# Reshaping a nanobody against a Pedobacter response regulator

The target, a response regulator from Pedobacter or one domain of it: MNKRILTIEDDPDILAILEIVFQEEGFEFISNSKGMTADEITLVHPDLVLLDVRIFGFEKTGAQICKELKQNAETRNLPIILLSAEQNLAQLAEACGADHYINKPFDIDDVVKVVNQFAS

The starting nanobody: QVQLVESGGGLVQSGDSLRLSCTASGRTDDIEDMGWYRQAPGKRRELVADISIGGDTIYADSVKGRFTISRDNTKDTVYLQMNSLKPEDTAVYYCNAFAKEPAEFYWGKGTQVTVSS

Co-folded model of the target and the binder:
């Protein structure tokens, strides 16, 4: 019934804000602050993934994780939105097959708009 | 910052083998993934095979069992052994590398592989 948004982000302030906002929009909020493999993400069965490029302590960047998800038949159609401060985020998103990207710092209203667009 | 040079493409018969190689030069210390994509006329570029610095591999379903990716980290070189080639494997094959710092994908200029029936 409720769409499940998985957010992979190591900043606890961002996670706290997004939890409030997505719950207000009627989403199920699932978060991870340590990083997840593509297989682990698949087991969550999300309807959309918000994915930071830089994940402290994790072996892969979000661009690499996104590439892996888009190459797997089970997850190829999973909406993936990159959320990052990287200067080359647009090029990373295009290269890894992300459905959209949002630069940090971001406007909360913009994040909600994008998530509603891709999770519906 | 990173340059990728492919070699090994050519014209072969159905059932033949080819080996592609790609060497990275420049700022190669941060390269994590290397791999191969291909683009046939009128089609989107698609992943063929990818190999991480740790040796983990991913293959497109259409090439599993026929193609093998391998990597020599001491030479910053990735290889694609292509066996049992089919006409549908005809494409320009592009070397790809992902570097983590700064996070960026690099592409080679491509090498043509043509498989006649």
């Amino acid at each position: 019934m409720n769409k499940r948004i998985l957010t992979i982000e190591d900043d606890p302030d961002i996670l706290a804000i997004l939890e409030i906002v997505f719950q207000e929009e009627g989403f199920e909020f699932i978060s991870n602050s340590k990083g997840m493999t593509a297989d682990e993400i698949t087991l969550v069965h999300p309807d959309l993934v918000l994915l930071d490029v830089r994940i402290f302590g994790f072996e892969k960047t979000g661009a690499q994780i996104c590439k892996e998800l888009k190459q797997n038949a089970e997850t190829r159609n999973l909406p993936i939105i990159l959320l990052s401060a990287e200067q080359n985020l647009a090029q990373l998103a295009e290269a890894c097959g992300a459905d959209h990207y949002i630069n940090k710092p971001f406007d909360i209203d913009d994040v909600v708009k994008v998530v509603n667009q891709f999770a519906s | 910052q990173v340059q990728l040079v492919e070699s090994g493409g050519g014209l072969v018969q159905s059932g033949d083998s080819l080996r592609l190689s790609c060497t990275a030069s420049g700022r190669t210390d941060d390269i994590e993934d290397m791999g191969w994509y291909r683009q046939a006329p009128g089609k989107r570029r698609e992943l063929v095979a990818d190999i991480s610095i740790g040796g983990d591999t991913i293959y497109a379903d259409s090439v599993k069992g026929r193609f093998t990716i391998s990597r020599d980290n001491t030479k910053d070189t990735v290889y694609l052994q292509m066996n049992s080639l089919k006409p549908e494997d005809t494409a320009v094959y592009y070397c790809n590398a992902f570097a983590k710092e700064p996070a960026e994908f690099y592409w080679g200029k491509g090498t043509q592989v043509t498989v006649s029936s």

The site spans helical target residues in the stretches 64–71 and 91–95, plus nearby loops. All structures and binding effects here come from computation, not laboratory measurement.

Nanobody numbering is sequential, and CDR1, CDR2 and CDR3 are its binding loops. Each candidate is made from, and compared with, the best design so far.

## Glycine in place of Phe105

The starting nanobody has no reliably modelled position on the target, so its Phe105, in CDR3, has no known contacts. What does glycine do here?

Prediction: Binding diminishes, and phenylalanine stays. With neither design reliably placed, contacts cannot explain the loss.

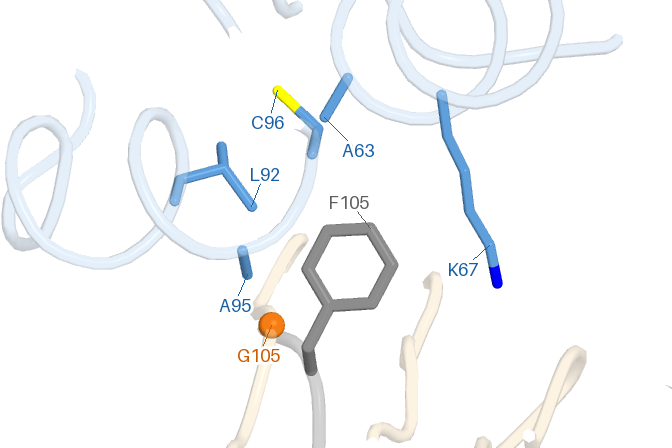
Glycine in place of Phe105 near target Leu92 and Ala95, with the old side chain gray, the new orange and target residues blue. Throughout, dashed lines are the polar contacts of just the one model drawn; the text goes by what most predictions agree on, which may be fewer bonds.

## Aspartate in place of Glu32

Glu32, in CDR1, likewise has no known partner. What follows from shortening it while keeping its charge?

Prediction: The candidate is expected to bind better and is carried forward. Asp32 hydrogen-bonds to target Gln64, perhaps because the shorter chain holds its carboxylate at a suitable distance.

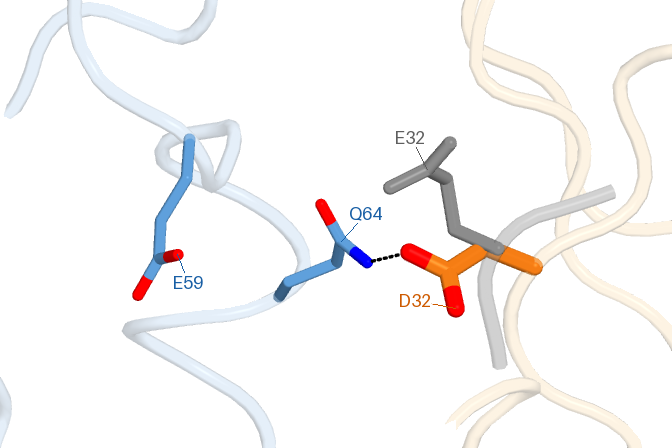
Aspartate in place of Glu32, with target Glu59 and Gln64.

## Leucine in place of Phe105

Phe105 now rests against target Ala63, Leu92, Ala95 and Cys96. How does leucine compare?

Prediction: The loss is large, and phenylalanine remains. The docking becomes uncertain, suggesting that this version of the nanobody depends on the broad ring.

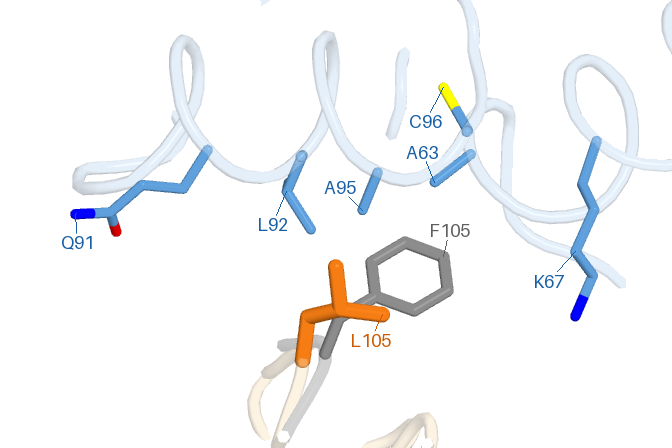
Leucine in place of Phe105, superimposed near target Leu92, Ala95 and Cys96.

## Serine in place of Asp29 and Asp56, valine in place of Ala103

Asp29 (CDR1) and Asp56 (CDR2) make no lasting contact. Ala103 (CDR3) touches target Leu92, and its backbone hydrogen-bonds to target Asn88. What do the three replacements bring?

Prediction: They boost binding, and all are kept. Val103 retains both contacts and adds target Val53 and Arg54, though nanobody Lys100 loses a backbone bond to Arg54. The serines make no lasting contact. Extra packing may help, but no replacement can be credited alone.

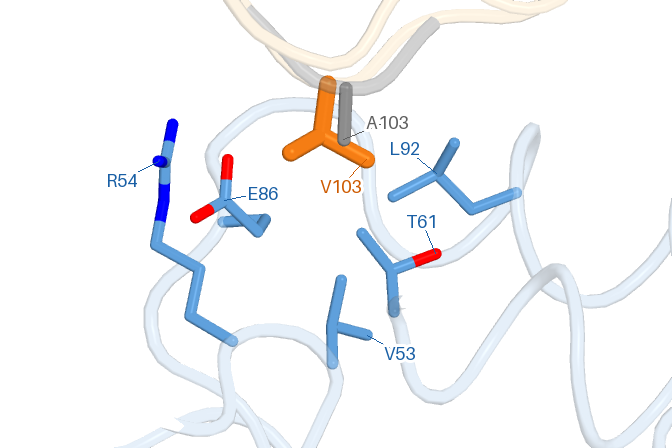
Valine in place of Ala103, with target Val53, Arg54 and Leu92.

## Glutamine in place of Asp33, glutamate in place of Asp50, alanine in place of Pro102

Asp33 (CDR1) and Asp50 (CDR2) both form salt bridges with target Lys67, while Pro102 (CDR3) grazes target Arg54. How does this combination fare?

Prediction: It binds far worse and is dropped. No dependable arrangement emerges. Disturbing both partners of Lys67 is a plausible cause, although the effects cannot be separated.

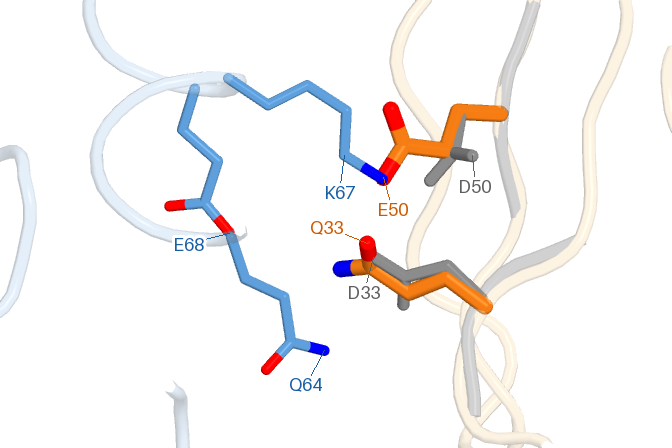
Glutamine in place of Asp33 and glutamate in place of Asp50, superimposed near target Lys67.

## Isoleucine in place of Pro102

Pro102 only brushes target Arg54. What happens with a branched, nonpolar side chain?

Prediction: Affinity falls sharply and the docking becomes uncertain, so proline stays. Such a faint original contact does not explain the loss.

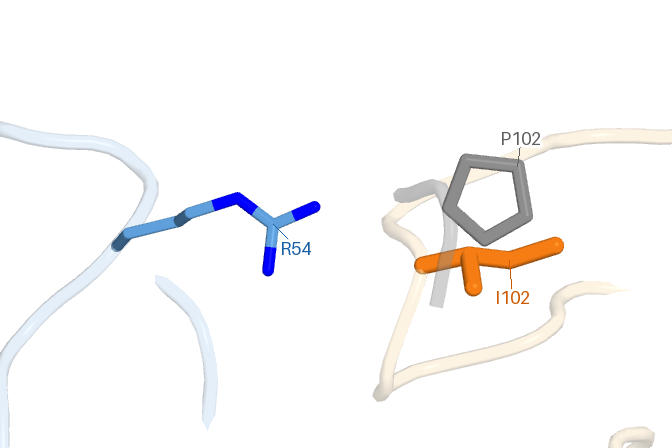
Isoleucine in place of Pro102, with target Arg54.

## Leucine in place of Ile58

Ile58, in CDR2, lies against target Gln71. Does moving its branch point matter?

Prediction: Leucine enhances affinity and is adopted. It packs against target Glu68, so its shape may fit this helix more comfortably.

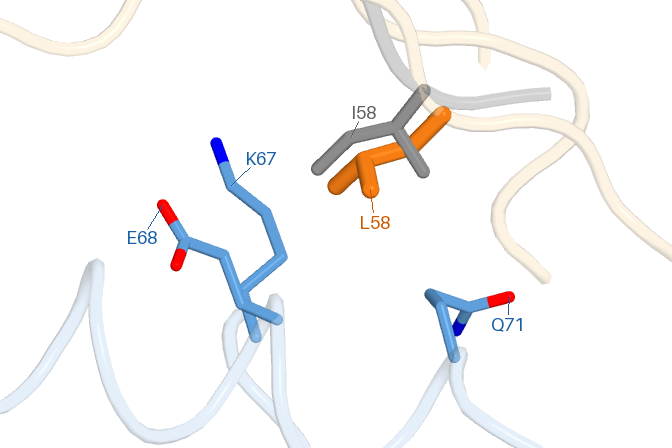
Leucine in place of Ile58, with target Lys67, Glu68 and Gln71.

## Serine in place of Asp33

Asp33 pairs with target Lys67. What does a small, neutral, polar residue do instead?

Prediction: Binding diminishes greatly, and aspartate stays. The nanobody has no clear placement, probably because a hydroxyl cannot replace the charge pairing.

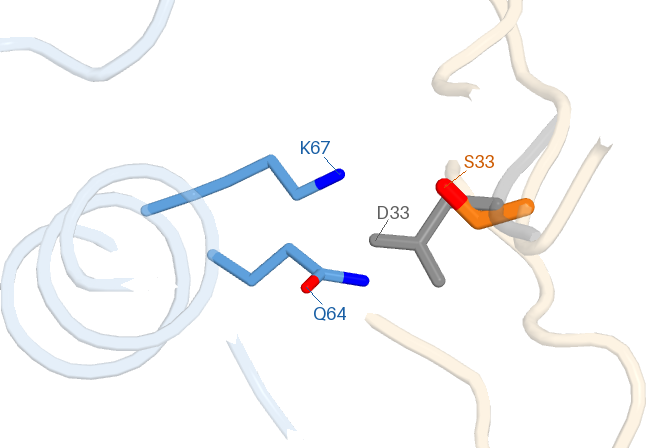
Serine in place of Asp33, superimposed near target Gln64 and Lys67.

## Isoleucine in place of Asp33

The same partner of target Lys67 now becomes nonpolar. How does the nanobody respond?

Prediction: It binds worse, and the candidate is set aside. It docks differently, with Ile33 against target Val44. Both single replacements suggest that the acid anchors the original arrangement.

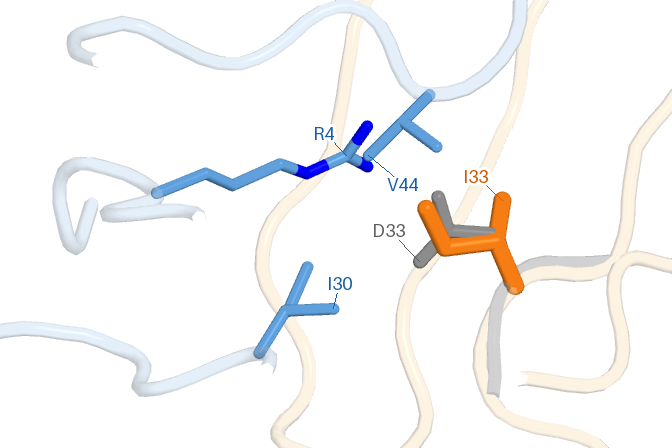
Isoleucine in place of Asp33, superimposed near target Arg4, Ile30 and Val44.

## Glutamine in place of Phe98

Phe98, in CDR3, covers target Thr61, Ala63 and Gln64. What does an amide make of this surface?

Prediction: A steep loss leaves phenylalanine in place. No reliable docking remains, perhaps because glutamine lacks the ring's flat, nonpolar face.

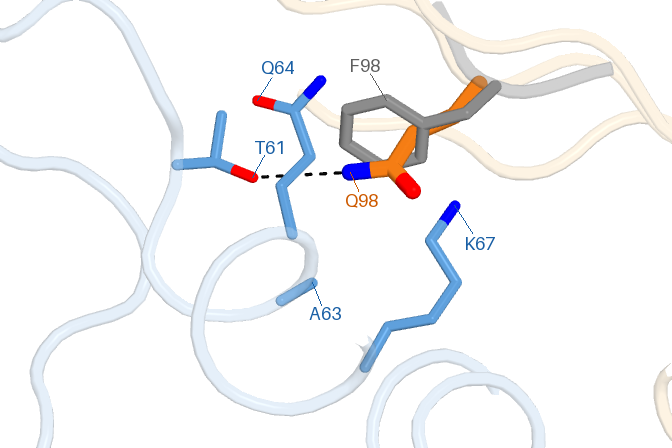
Glutamine in place of Phe98, with target Thr61, Ala63 and Gln64.

## Glutamate in place of Asp32, tyrosine in place of Leu58, histidine in place of Tyr59

Asp32 hydrogen-bonds to target Gln64, Leu58 meets target Glu68, and Tyr59 (CDR2) skims target Gln71. What is the joint effect?

Prediction: The candidate binds much worse, lacks a clear placement and is discarded. It reverses an earlier gain at position 32, but either CDR2 replacement could also contribute.

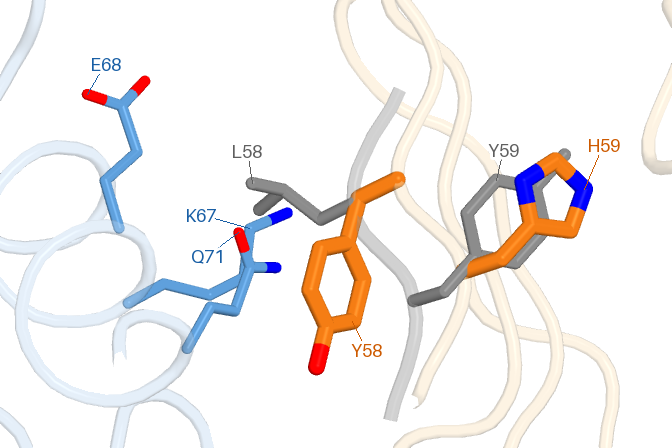
Tyrosine in place of Leu58 and histidine in place of Tyr59, with target Glu68 and Gln71.

## Threonine in place of Glu101

Glu101, in CDR3, forms a salt bridge with target Arg54. How does threonine compare?

Prediction: Affinity is reduced, so glutamate stays. Thr101 makes no lasting contact, presumably being too short and lacking the charge to hold the arginine.

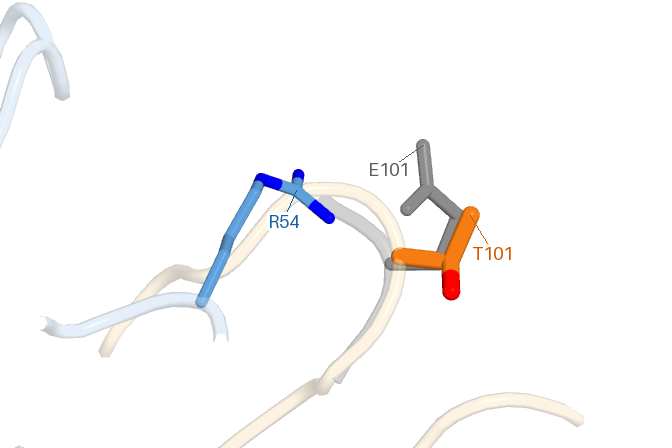
Threonine in place of Glu101, with target Arg54.

## Leucine in place of Phe105, revisited

In the best design so far, Phe105 contacts target Leu92 and Ala95. What does leucine do in this setting?

Prediction: This time it boosts binding and is carried forward. Leu105 keeps both contacts and adds target Gln91, while nanobody Tyr37 gains packing on Ala95. The intervening replacements may have changed how the loop sits, letting a smaller side chain fit.

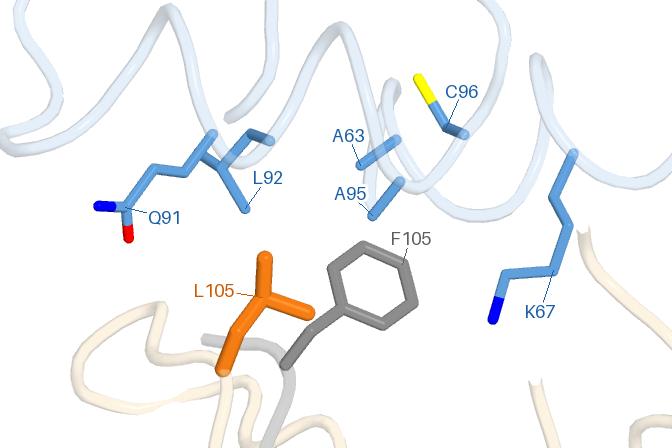
Leucine in place of Phe105, with target Gln91, Leu92 and Ala95.

## Serine in place of Phe98

Phe98 still spans target Thr61, Ala63 and Gln64. What follows from serine here?

Prediction: Binding is far worse, and the ring stays. Ser98 hydrogen-bonds to Gln64, but the nanobody shifts. Its Asp33 loses target Lys67 and approaches the like-charged target Glu68, while its Tyr37 loses target Ala95. The ring seems to keep other contacts aligned.

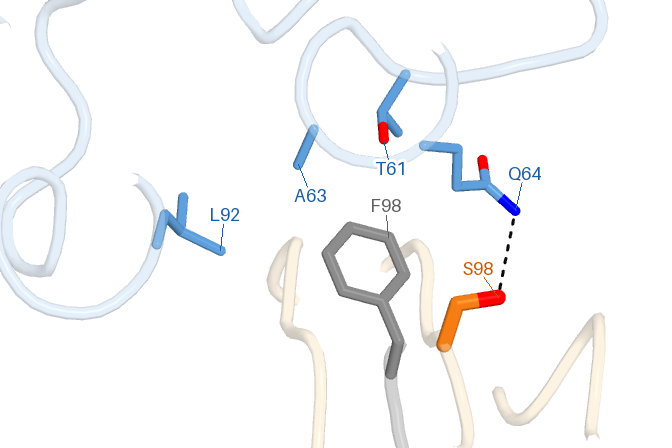
Serine in place of Phe98, with target Thr61, Ala63 and Gln64.

## Tyrosine in place of Leu58, leucine in place of Glu101, alanine in place of Pro102

Leu58 lies along target Lys67, Glu68 and Gln71. Glu101 pairs with target Arg54, which Pro102 grazes. What does replacing all three do?

Prediction: The loss is large, and none is kept. The nanobody docks differently: Tyr58 meets target Phe56, Leu101 brushes target Gln87 and Asn88, and Ala102 has no lasting partner. No single cause can be isolated.

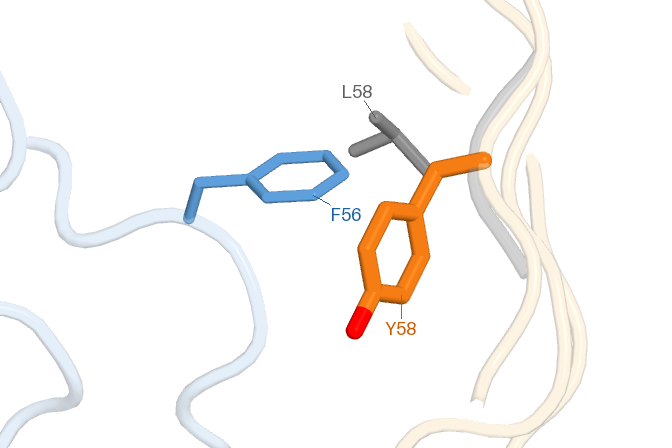
Tyrosine in place of Leu58, superimposed near target Phe56.

## Arginine in place of Leu58

Leu58's target neighbours include positive Lys67 and negative Glu68. How does arginine fare between them?

Prediction: Affinity drops heavily, so leucine remains. The docking is uncertain, and repulsion from Lys67 or poorer packing may outweigh any attraction to Glu68.

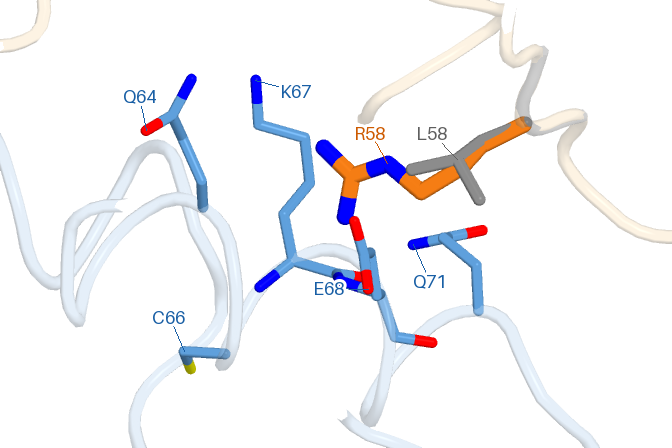
Arginine in place of Leu58, superimposed near target Lys67, Glu68 and Gln71.

## Threonine in place of Phe98

Threonine offers a methyl and a hydroxyl where Phe98 meets target Thr61, Ala63 and Gln64. What is the result?

Prediction: It diminishes binding greatly and is dropped. Thr98 only grazes target Lys67. Nanobody Leu47 and Asp50 lose their packing on that lysine, and Leu105 loses target Ala95, again suggesting that the ring supports the wider interface.

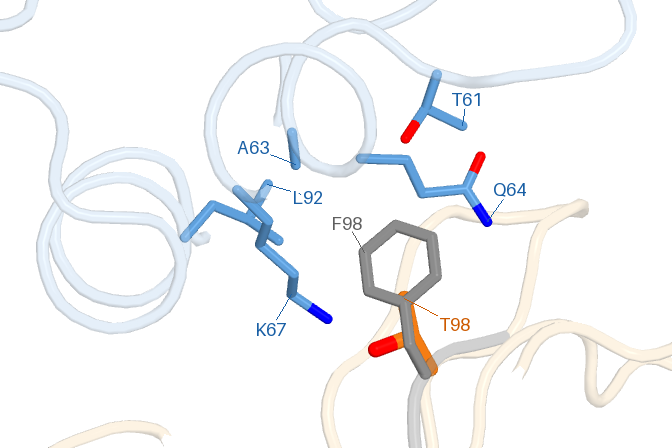
Threonine in place of Phe98, with target Thr61, Gln64 and Lys67.

## Glutamate in place of Pro102

Pro102 still makes only slight contact with target Arg54. What does an acid do here?

Prediction: It brings a large gain and is adopted. The backbones of nanobody Glu101 and Glu102 now hydrogen-bond to Arg54, and nanobody Glu104 bonds to target Asn88. This comes despite losing Glu101's salt bridge, Asp32's bond to target Gln64 and Phe98's contact with target Ala63.

Removing proline cannot be the whole reason, given isoleucine's result in an earlier design. A flexible, negative residue may help the loop settle beside the arginine.

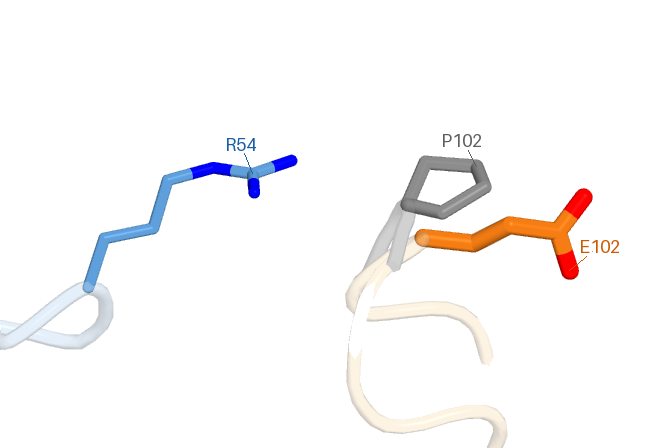
Glutamate in place of Pro102, with target Arg54.

## Asparagine in place of Leu105

Leu105 sits against target Gln91, Leu92 and Ala95. How does a polar residue of similar size compare?

Prediction: The candidate binds far worse, and leucine stays. No reliable docking remains, probably because an amide suits this largely nonpolar patch poorly.

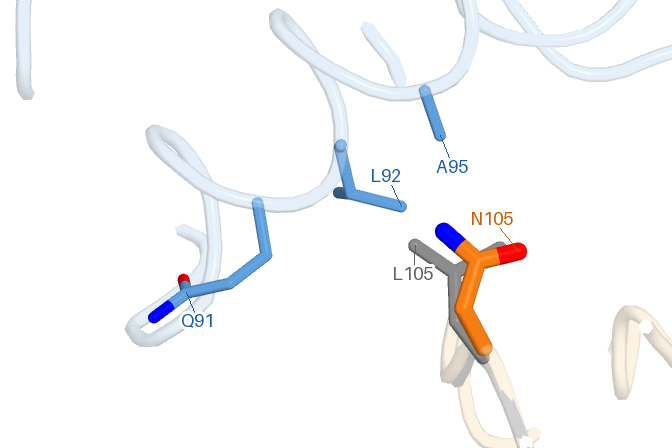
Asparagine in place of Leu105, superimposed near target Gln91, Leu92 and Ala95.

## What the target wants

The best design overall is the candidate that introduced Glu102: QVQLVESGGGLVQSGDSLRLSCTASGRTSDIDDMGWYRQAPGKRRELVADISIGGSTLYADSVKGRFTISRDNTKDTVYLQMNSLKPEDTAVYYCNAFAKEEVELYWGKGTQVTVSS

It also carries Ser29, Asp32, Ser56, Leu58, Val103 and Leu105. It is predicted to bind far better than the start, with a confidently modelled interface.

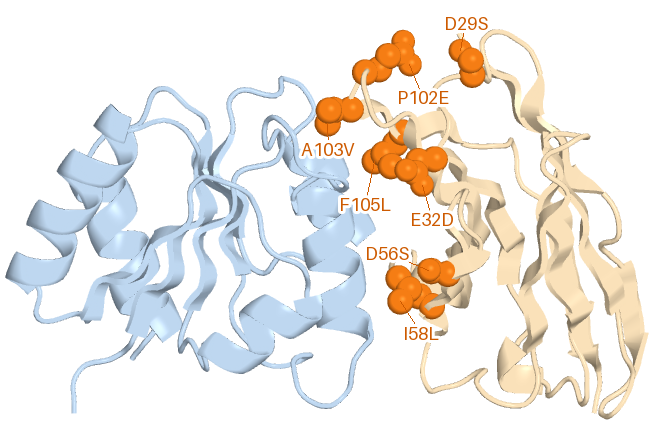
The final complex, with the target pale blue, the nanobody pale orange and side chains that differ from the start as orange spheres.

The predictions favor acids around target Lys67, supplied by nanobody Asp33 and Asp50, although only Asp33 was replaced alone. They favor leucine at nanobody position 58 along the same helix, and phenylalanine at 98 over target Thr61 and Gln64.

Further along CDR3, they favor glutamates at 101 and 102, whose backbones engage target Arg54. Nonpolar Val103 and Leu105 cover target Leu92, though valine was never tested alone. The nanobody framework contributes too: Tyr37 meets target Ala95, Leu47 meets target Lys67 and Gln71, and Asp61 pairs with target Arg76.

The predictions argue against neutral residues at nanobody position 33, arginine at 58, polar substitutes for the ring at 98, threonine at 101, isoleucine at 102, and glycine or asparagine at 105. Context matters as well: leucine at 105 is a predicted loss in one design and a predicted gain in another.